Fitting a Minibinder to a CHAD Domain

We started from a 64-residue helical minibinder, set against a CHAD domain-containing protein from Gammaproteobacteria.

Target: MTGFIDELLAEVIGQQVALMSAVARLEARTDGEALHDLRIALRRLRSLLRPIRGVPGVEELEHAAAEVGRLSGPIRDLEVLLPALAAEGLRDALAVRRPVLESGYVAVLASQPLHRLQLCLDVWPALLRTAQRHAVLDGLHGRVRKRLRRQWKTLRAELADTTYEHWHPLRLRIKRVRYGLEAYPHDCSIPGSLLAPLKAAQSALGDWHDLEQWLLRCQREPDLAPVREVWTARFELARERAGRALSTLQQALAGH

Starting binder: MTKRQRRAKIINLAMRVFLAQNFGGDFIDWFSKRSGLKGLSPEDFEGMDAEEILAELFRRFDND

Modelled complex:
């Protein structure tokens, strides 16, 4: 019978392997999904770690993973942006930004936070097993369930007010709740009827947020001016879809 | 401080010692002072892997 600590360690090691694979593929430059997969592994790792804050070694793991996320985020944003610029025919804007992408890959791969994260992951299994042997992890499973329940409870309360000014915090809370469910699917008590509305709200708010960020880029980067009108139109559609997804989620929540 | 809390600090310190061996020793002194676990220097753990560091730190600090 596999216990909670065994499953937790297996999941963290699984994300370590996924991270190592993505790093090797990014180094090789032969795989266009490598940075995306690296960031998926980081996100999944952070989702496993958040409910176990206070466990030995977790602070160092979280700090390193968060720093890799901060370094890699803008580079991933460029990866997504460049095809969109190509689709709109902005060849000069694309050409100026492509070298920044390559420099970004080099910077992520050579970064101290990535190296530190890999070292933390290498030793953390020994730390976790030592903590287990010395009864440091007693009650951990119950604490994880309680923390996941608290996150869900907080989201339920925040969904009482979906005015536009609250959309950025709501987006982050919805992501945290959904990623917690992904990381600990047997320890979350979210009603099954809410899973699809939550997924739809996360997706719609993601699209809205991404287009808002692209429009902010247009303000800072004058060579993007030609796409401003098209992206404004897409943003307004994304905003409307996000409002409907939040309303559907609120209505589904009211039935529980 | 409870025995569980002390053991958790010892295990956290082992992570920091291992990292200091790869990034520099002043980190260990800073962390030792902050953690309340005294008398550590990077030289004490030179050449040790993570399990050896854990064993040595427990030997030093889990005897109260």
């Amino acid at each position: 019978m596999t216990g909670f600590i065994d499953e937790l360690l297996a999941e963290v090691i699984g994300q370590q392997v996924a991270l190592m694979s993505a790093v090797a593929r990014l180094e090789a430059r032969t795989d266009g999904e490598a940075l995306h997969d690296l960031r998926i592994a980081l996100r999944r790792l952070r989702s496993l770690l958040r409910p176990i804050r206070g466990v030995p070694g977790v602070e160092e793991l979280e700090h390193a993973a968060a720093e890799v996320g901060r370094l890699s985020g803008p580079i991933r944003d460029l990866e997504v942006l460049l095809p969109a610029l190509a689709a709109e025919g902005l060849r000069d804007a694309l050409a100026v930004r492509r070298p920044v992408l390559e420099s970004g890959y080099v910077a992520v791969l050579a970064s101290q936070p990535l190296h530190r994260l890999q070292l933390c992951l290498d030793v953390w299994p020994a730390l976790l097993r030592t903590a287990q042997r010395h009864a440091v992890l007693d009650g951990l499973h119950g604490r994880v369930r309680k923390r996941l329940r608290r996150q869900w409870k907080t989201l339920r309360a925040e969904l009482a007010d979906t005015t536009y000014e609250h959309w950025h915090p709501l987006r982050l809370r919805i992501k945290r709740v959904r990623y917690g469910l992904e990381a600990y699917p047997h320890d979350c008590s979210i009603p099954g009827s809410l899973l699809a509305p939550l997924k739809a709200a996360q997706s719609a708010l993601g699209d809205w947020h991404d287009l808002e960020q692209w429009l902010l880029r247009c303000q800072r980067e004058p060579d993007l001016a030609p796409v401003r009108e098209v992206w404004t139109a897409r943003f307004e559609l994304a905003r409307e879809r996000a409002g409907r997804a939040l309303s559907t989620l609120q209505q589904a929540l009211a039935g529980h | 401080m409870t025995k569980r809390q002390r053991r958790a600090k010892i295990i956290n310190l082992a992570m920091r010692v291992f990292l200091a061996q790869n990034f520099g020793g002043d980190f260990i002194d800073w962390f030792s002072k902050r953690s309340g676990l005294k008398g550590l220097s990077p030289e004490d753990f030179e050449g040790m892997d993570a399990e050896e560091i854990l064993a040595e730190l427990f030997r030093r600090f889990d005897n109260d």

The binder's first helix laid I11, M15, F18, L19 and F23 along the target's helix from Q112 to A131, while R16 reached the target's E59 and E60. From the third helix, A50, L54 and F58 covered target residues between V123 and H134. Every structure and effect here came from computation, and none from experiment. Each round mutated the baseline, meaning the best design up to then.

Round 1. The E51→W variant was predicted to bind the target less well. Glutamate 51, on the third helix, had only grazed the target's A126, and tryptophan rested against it. Binder R4 also gained polar contacts, so the contacts did not explain the loss. We kept the starting design.

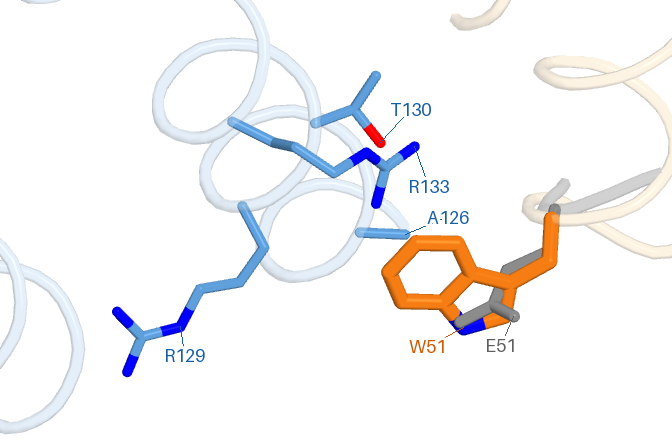
E51→W near target A126, R129, T130 and R133, with the old side chain gray, the new one orange and target residues blue. Dashes in these pictures mark polar contacts in a single prediction; the description keeps to bonds found in a majority of the models.

Round 2. With R16→L and N22→E, both on the first helix, predicted affinity was gained. Leucine gave up arginine's salt bridges to target E59 and E60 but still lay against E60. Position 22 stayed on target L119, and binder E51 found a salt bridge to R133. We could not credit either mutation alone, but the bridges at 16 appeared dispensable. This became the baseline.

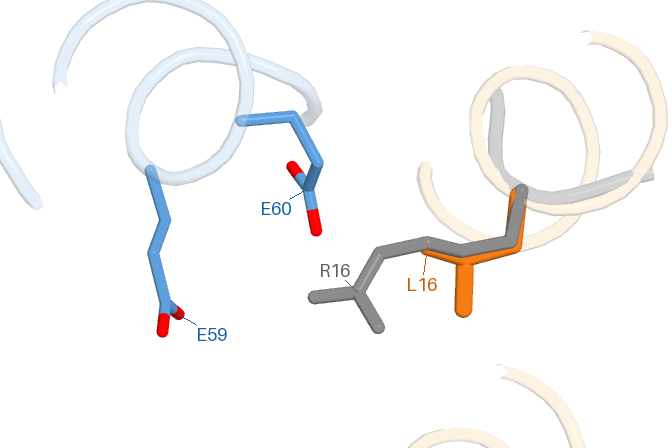
R16→L beside target E59 and E60.

Round 3. Together, R4→M, R7→L, I11→A and L19→Q seemed to diminish predicted affinity sharply. The variant could not be placed reliably. R4 had paired with target D138, and R7 had brushed H134. I11 had sat among target P56, L127, T130 and A131, and L19 among E60, R116 and C120. Losing that hydrophobic packing was a plausible cause, though four simultaneous changes left it uncertain. We dropped them all.

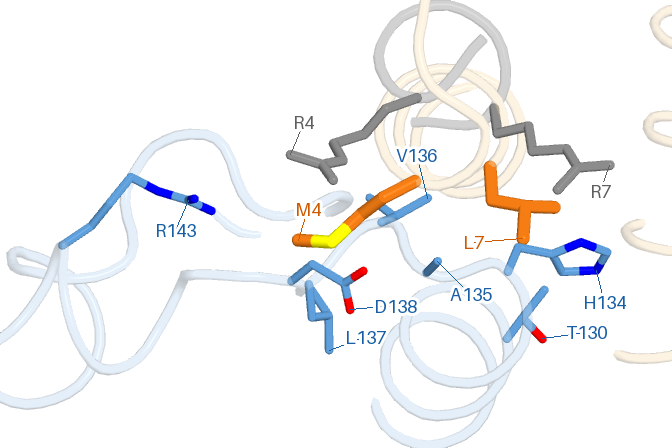
R4→M and R7→L near target H134, V136, D138 and R143, with the variant laid onto the earlier design's pose.

Round 4. The modelled interface with F27→E and E51→D was likely as good as the baseline's. On the second helix, position 27 traded packing against target R116 for a salt bridge with it. The shorter aspartate at 51 lost the bridge to target R133. The effects may have cancelled, and the baseline stood.

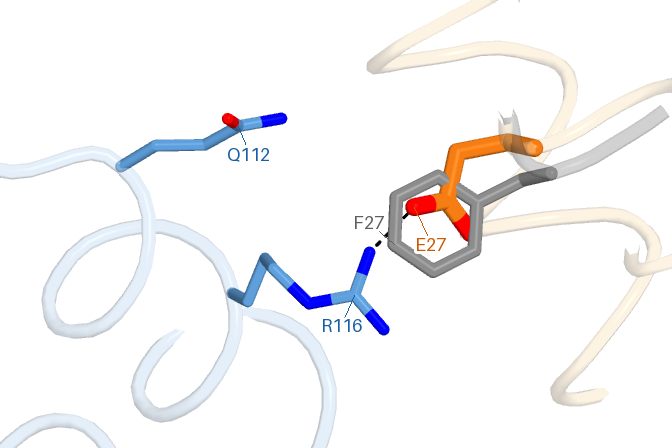
F27→E near target Q112 and R116.

Round 5. Relative to the baseline, R7→A was predicted to bind worse. Arginine had skimmed target H134 and V136, whereas alanine settled against H134. Further along the first helix, M15 lost touch with target W124, so a small shift of the helix may have mattered, but the cause was unclear. We kept R7.

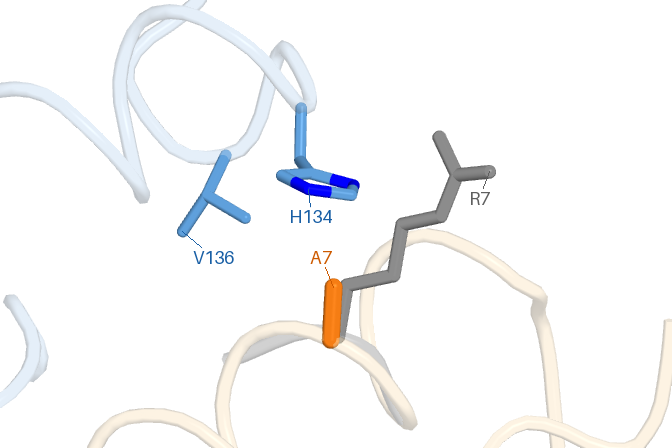
R7→A beside target H134 and V136.

Round 6. The A50→I variant was expected to bind about equally well. Alanine had hardly reached target A126, while isoleucine spread over V123, A126 and L127, a nonpolar patch suited to it. However, binder L54 lost L127 and E51 lost its bridge to R133, perhaps offsetting the new packing. The baseline stayed.

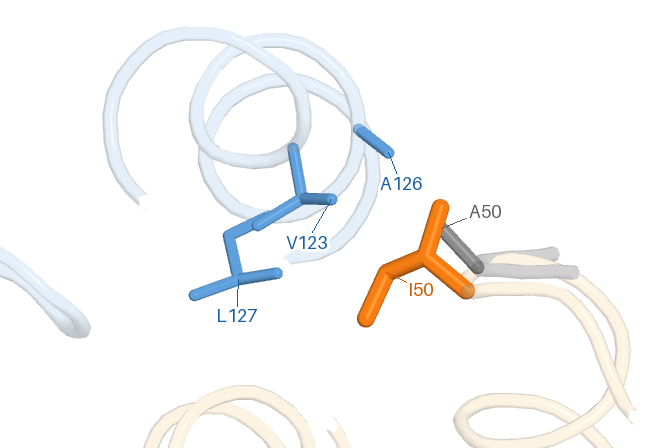
A50→I beside target V123, A126 and L127.

Round 7. As a result of L19→Y and F27→L, much of the predicted affinity was lost. No dependable binding arrangement emerged. Leucine 19 had fitted among target E60, R116 and C120, and F27 had leaned on R116. A tyrosine ring may have been too bulky there, though the mutations were not separated. Neither was kept.

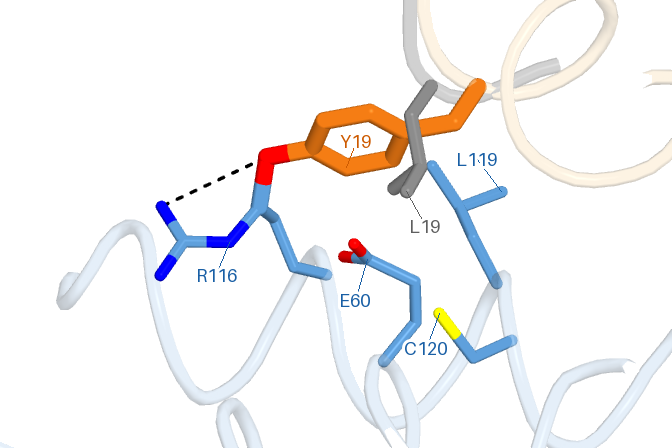
L19→Y among target E60, R116, L119 and C120.

Round 8. R7→A with F18→V seemed to leave predicted affinity intact. Alanine again met target H134. In the first helix, phenylalanine 18 had rested on target V123, and the smaller valine touched both L119 and V123. Since R7→A alone had fared worse, valine may have made up the difference. The baseline was unchanged.

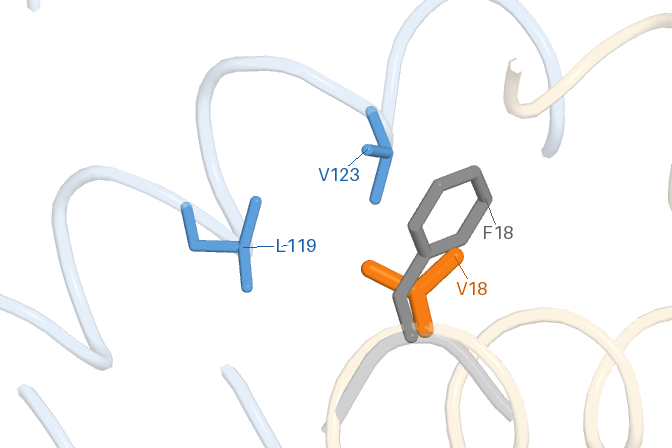
F18→V beside target L119 and V123.

Round 9. The modelled interface with L19→A was likely far poorer than the baseline's. Alanine held no stable contact where leucine had met target E60, R116 and C120. Binder M15 also lost C120 and W124, and F18 lost V123. This single mutation suggested that leucine both filled its site and seated the neighbouring helix turns. We kept L19.

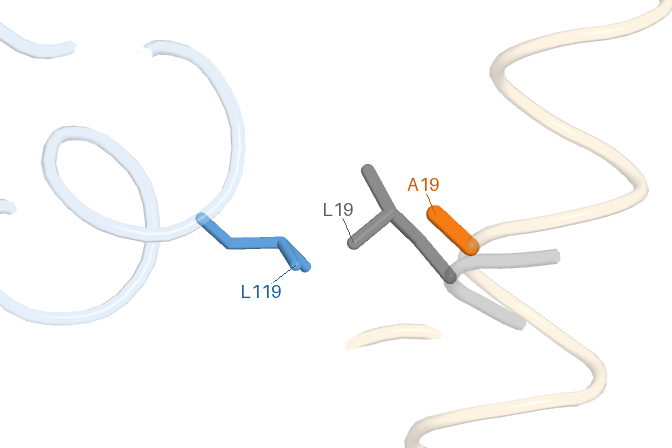
L19→A near target L119, with the old binder laid onto the new pose.

Round 10. Against the baseline, R34→F with L54→M was predicted to bind more weakly. On the second helix, R34 had formed a salt bridge with target E59, and phenylalanine found no lasting partner. Methionine 54 covered target A126, L127 and T130, just as leucine had. The missing charge pair was a plausible culprit, although binder F27 and E51 also lost their arginine partners. We discarded both mutations.

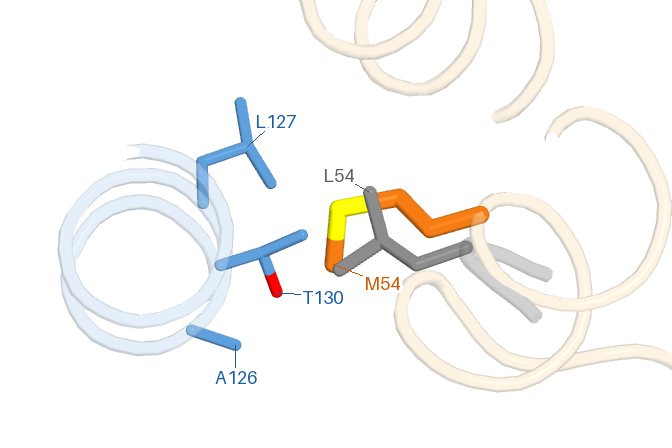
L54→M beside target A126, L127 and T130.

Round 11. The F18→W, F58→H variant was expected to bind much worse. Tryptophan remained on target V123, but histidine only brushed H134, where F58 had packed against both T130 and H134. Binder M15 lost target C120 and W124. The larger ring at 18 may have displaced the helix, or the more polar ring at 58 weakened the packing. Neither was carried forward.

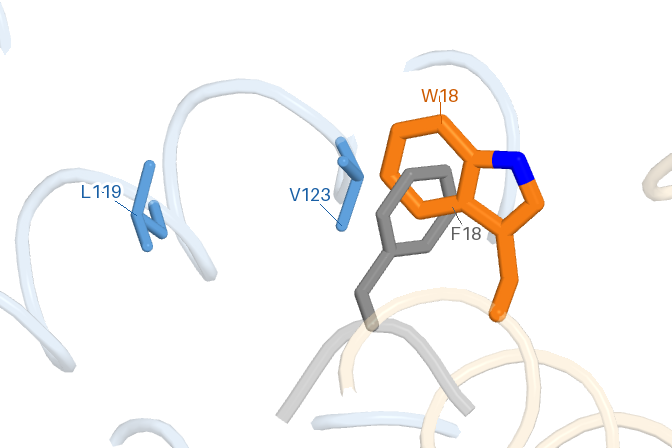
F18→W beside target L119 and V123.

Round 12. With A14→M and L19→R, predicted affinity fell steeply. The variant had no trustworthy placement. Alanine 14 had sat just within reach of target L127, where methionine might have crowded the interface. Arginine would have put a long, positive side chain into leucine's site beside target R116. Either could have been responsible, and the baseline held.

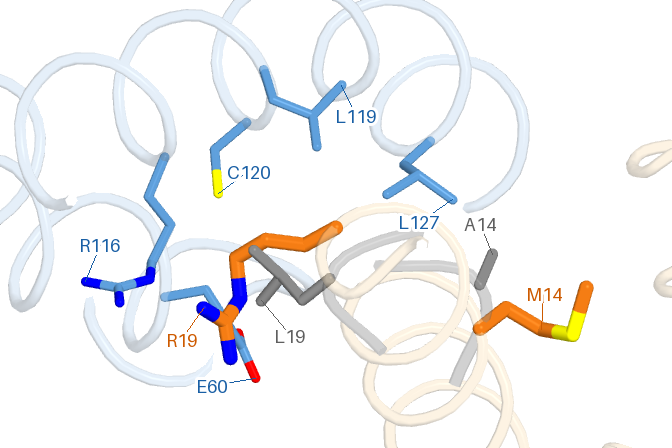
L19→R and A14→M near target E60, R116, L119, C120 and L127.

Round 13. N12→Q, F18→V, F27→E and S32→L together seemed to enhance predicted affinity. Glutamine 12 kept the hydrogen bonds to target E60 and the G57 backbone, while leaving P56. Valine 18 added target L119 to V123, and glutamate 27 formed a salt bridge with R116. Position 32 made no steady contact before or after. The gain belonged to the set, and all four entered the baseline.

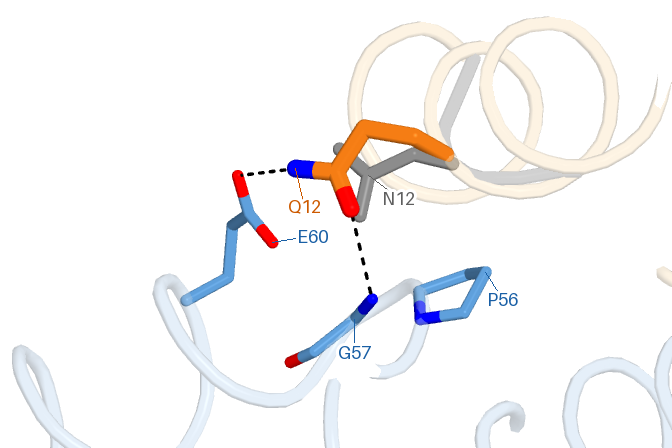
N12→Q near target P56, G57 and E60.

Round 14. The modelled interface with E51→R was likely on a par with the baseline's. Glutamate had now been resting on target A126, which arginine only skimmed. Tolerance of a charge reversal suggested that this position contributed little through its charge. We kept E51.

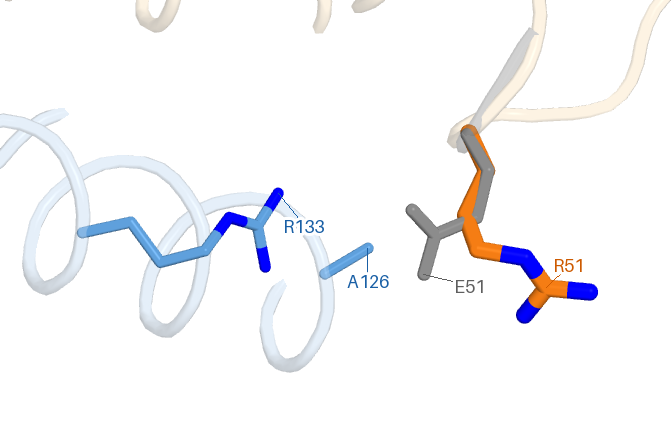
E51→R near target A126 and R133.

Round 15. Relative to the baseline, V18→L was predicted to bind about the same. Leucine kept target V123 but lost L119, and binder Q12 gained packing against E60. Either aliphatic side chain apparently suited this nonpolar spot. Valine stayed.

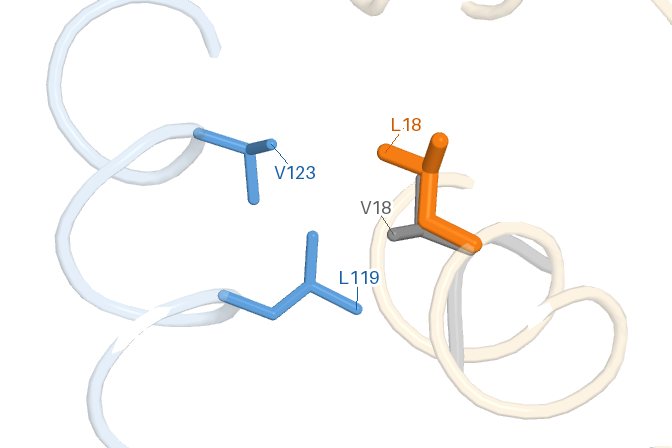
V18→L beside target L119 and V123.

Round 16. The A50→I variant of the current baseline was predicted to bind better. Alanine had touched target V123, and isoleucine extended to A126 and L127, as in round 6. This time binder L54 kept L127, and M15 gained target G57, while E51 left A126. The same mutation had been neutral before, so its value seemed to depend on the surrounding residues. It joined the baseline.

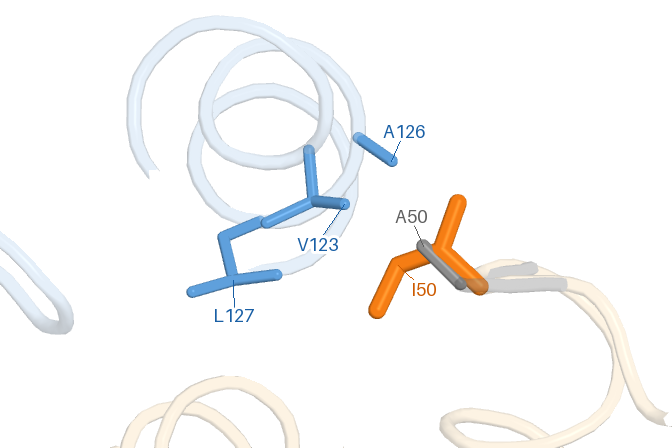
A50→I beside target V123, A126 and L127.

Round 17. With Q12→E and L54→I, predicted affinity was neither gained nor lost. Glutamate exchanged a hydrogen bond with target E60 for one with the G57 backbone, placing its negative charge near E59 and E60. Isoleucine 54 held target A126 and T130 but lost L127. The contacts did not show why these apparent costs were tolerated. We kept neither mutation.

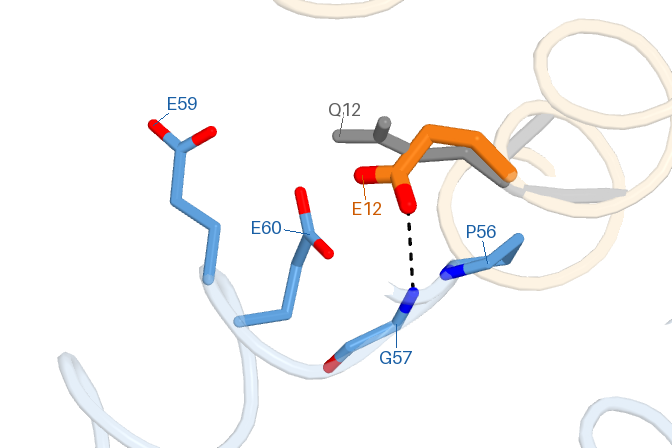
Q12→E near target P56, G57, E59 and E60.

The best design was therefore that of round 16, carrying N12→Q, R16→L, F18→V, N22→E, F27→E, S32→L and A50→I. It had a confidently modelled interface and was predicted to bind far better than the start.

Final binder: MTKRQRRAKIIQLAMLVVLAQEFGGDEIDWFLKRSGLKGLSPEDFEGMDIEEILAELFRRFDND

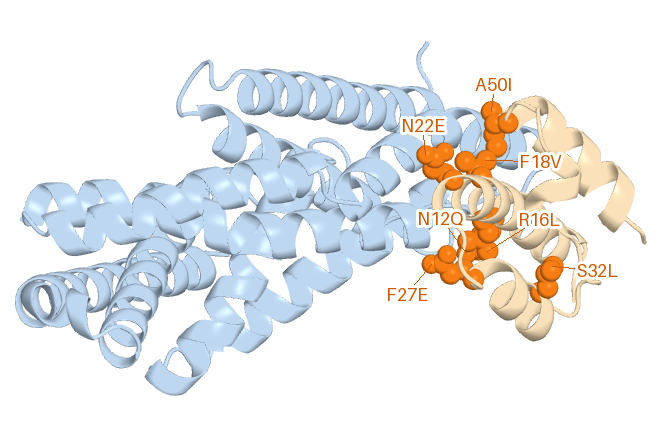
The final complex, with the target pale blue, the binder pale orange and side chains that differ from the start as orange spheres.

So what did this target want? The predictions favored a hydrophobic face along its helix from L119 to A131. Binder I11, M15 and L19 supplied the centre, although M15 itself was never varied. Leucine at 19 was the clearest preference, since every variant replacing it fared far worse, including alanine alone. Valine or leucine suited position 18, and I50, L54 and F58 completed the face from the third helix, with isoleucine helping only in the later background.

Around that face, the favored design placed polar partners: binder Q12 at target E60, E22 at H115 and E27 at R116, each introduced alongside other mutations. Position 16 did not need its salt bridges, and 51 tolerated either charge. The predictions argued against tryptophan at 51 and alanine at 7 on its own. Less certainly, because these came in combinations, they also argued against shrinking I11, enlarging A14, placing tryptophan at 18, or giving up R34 or F58.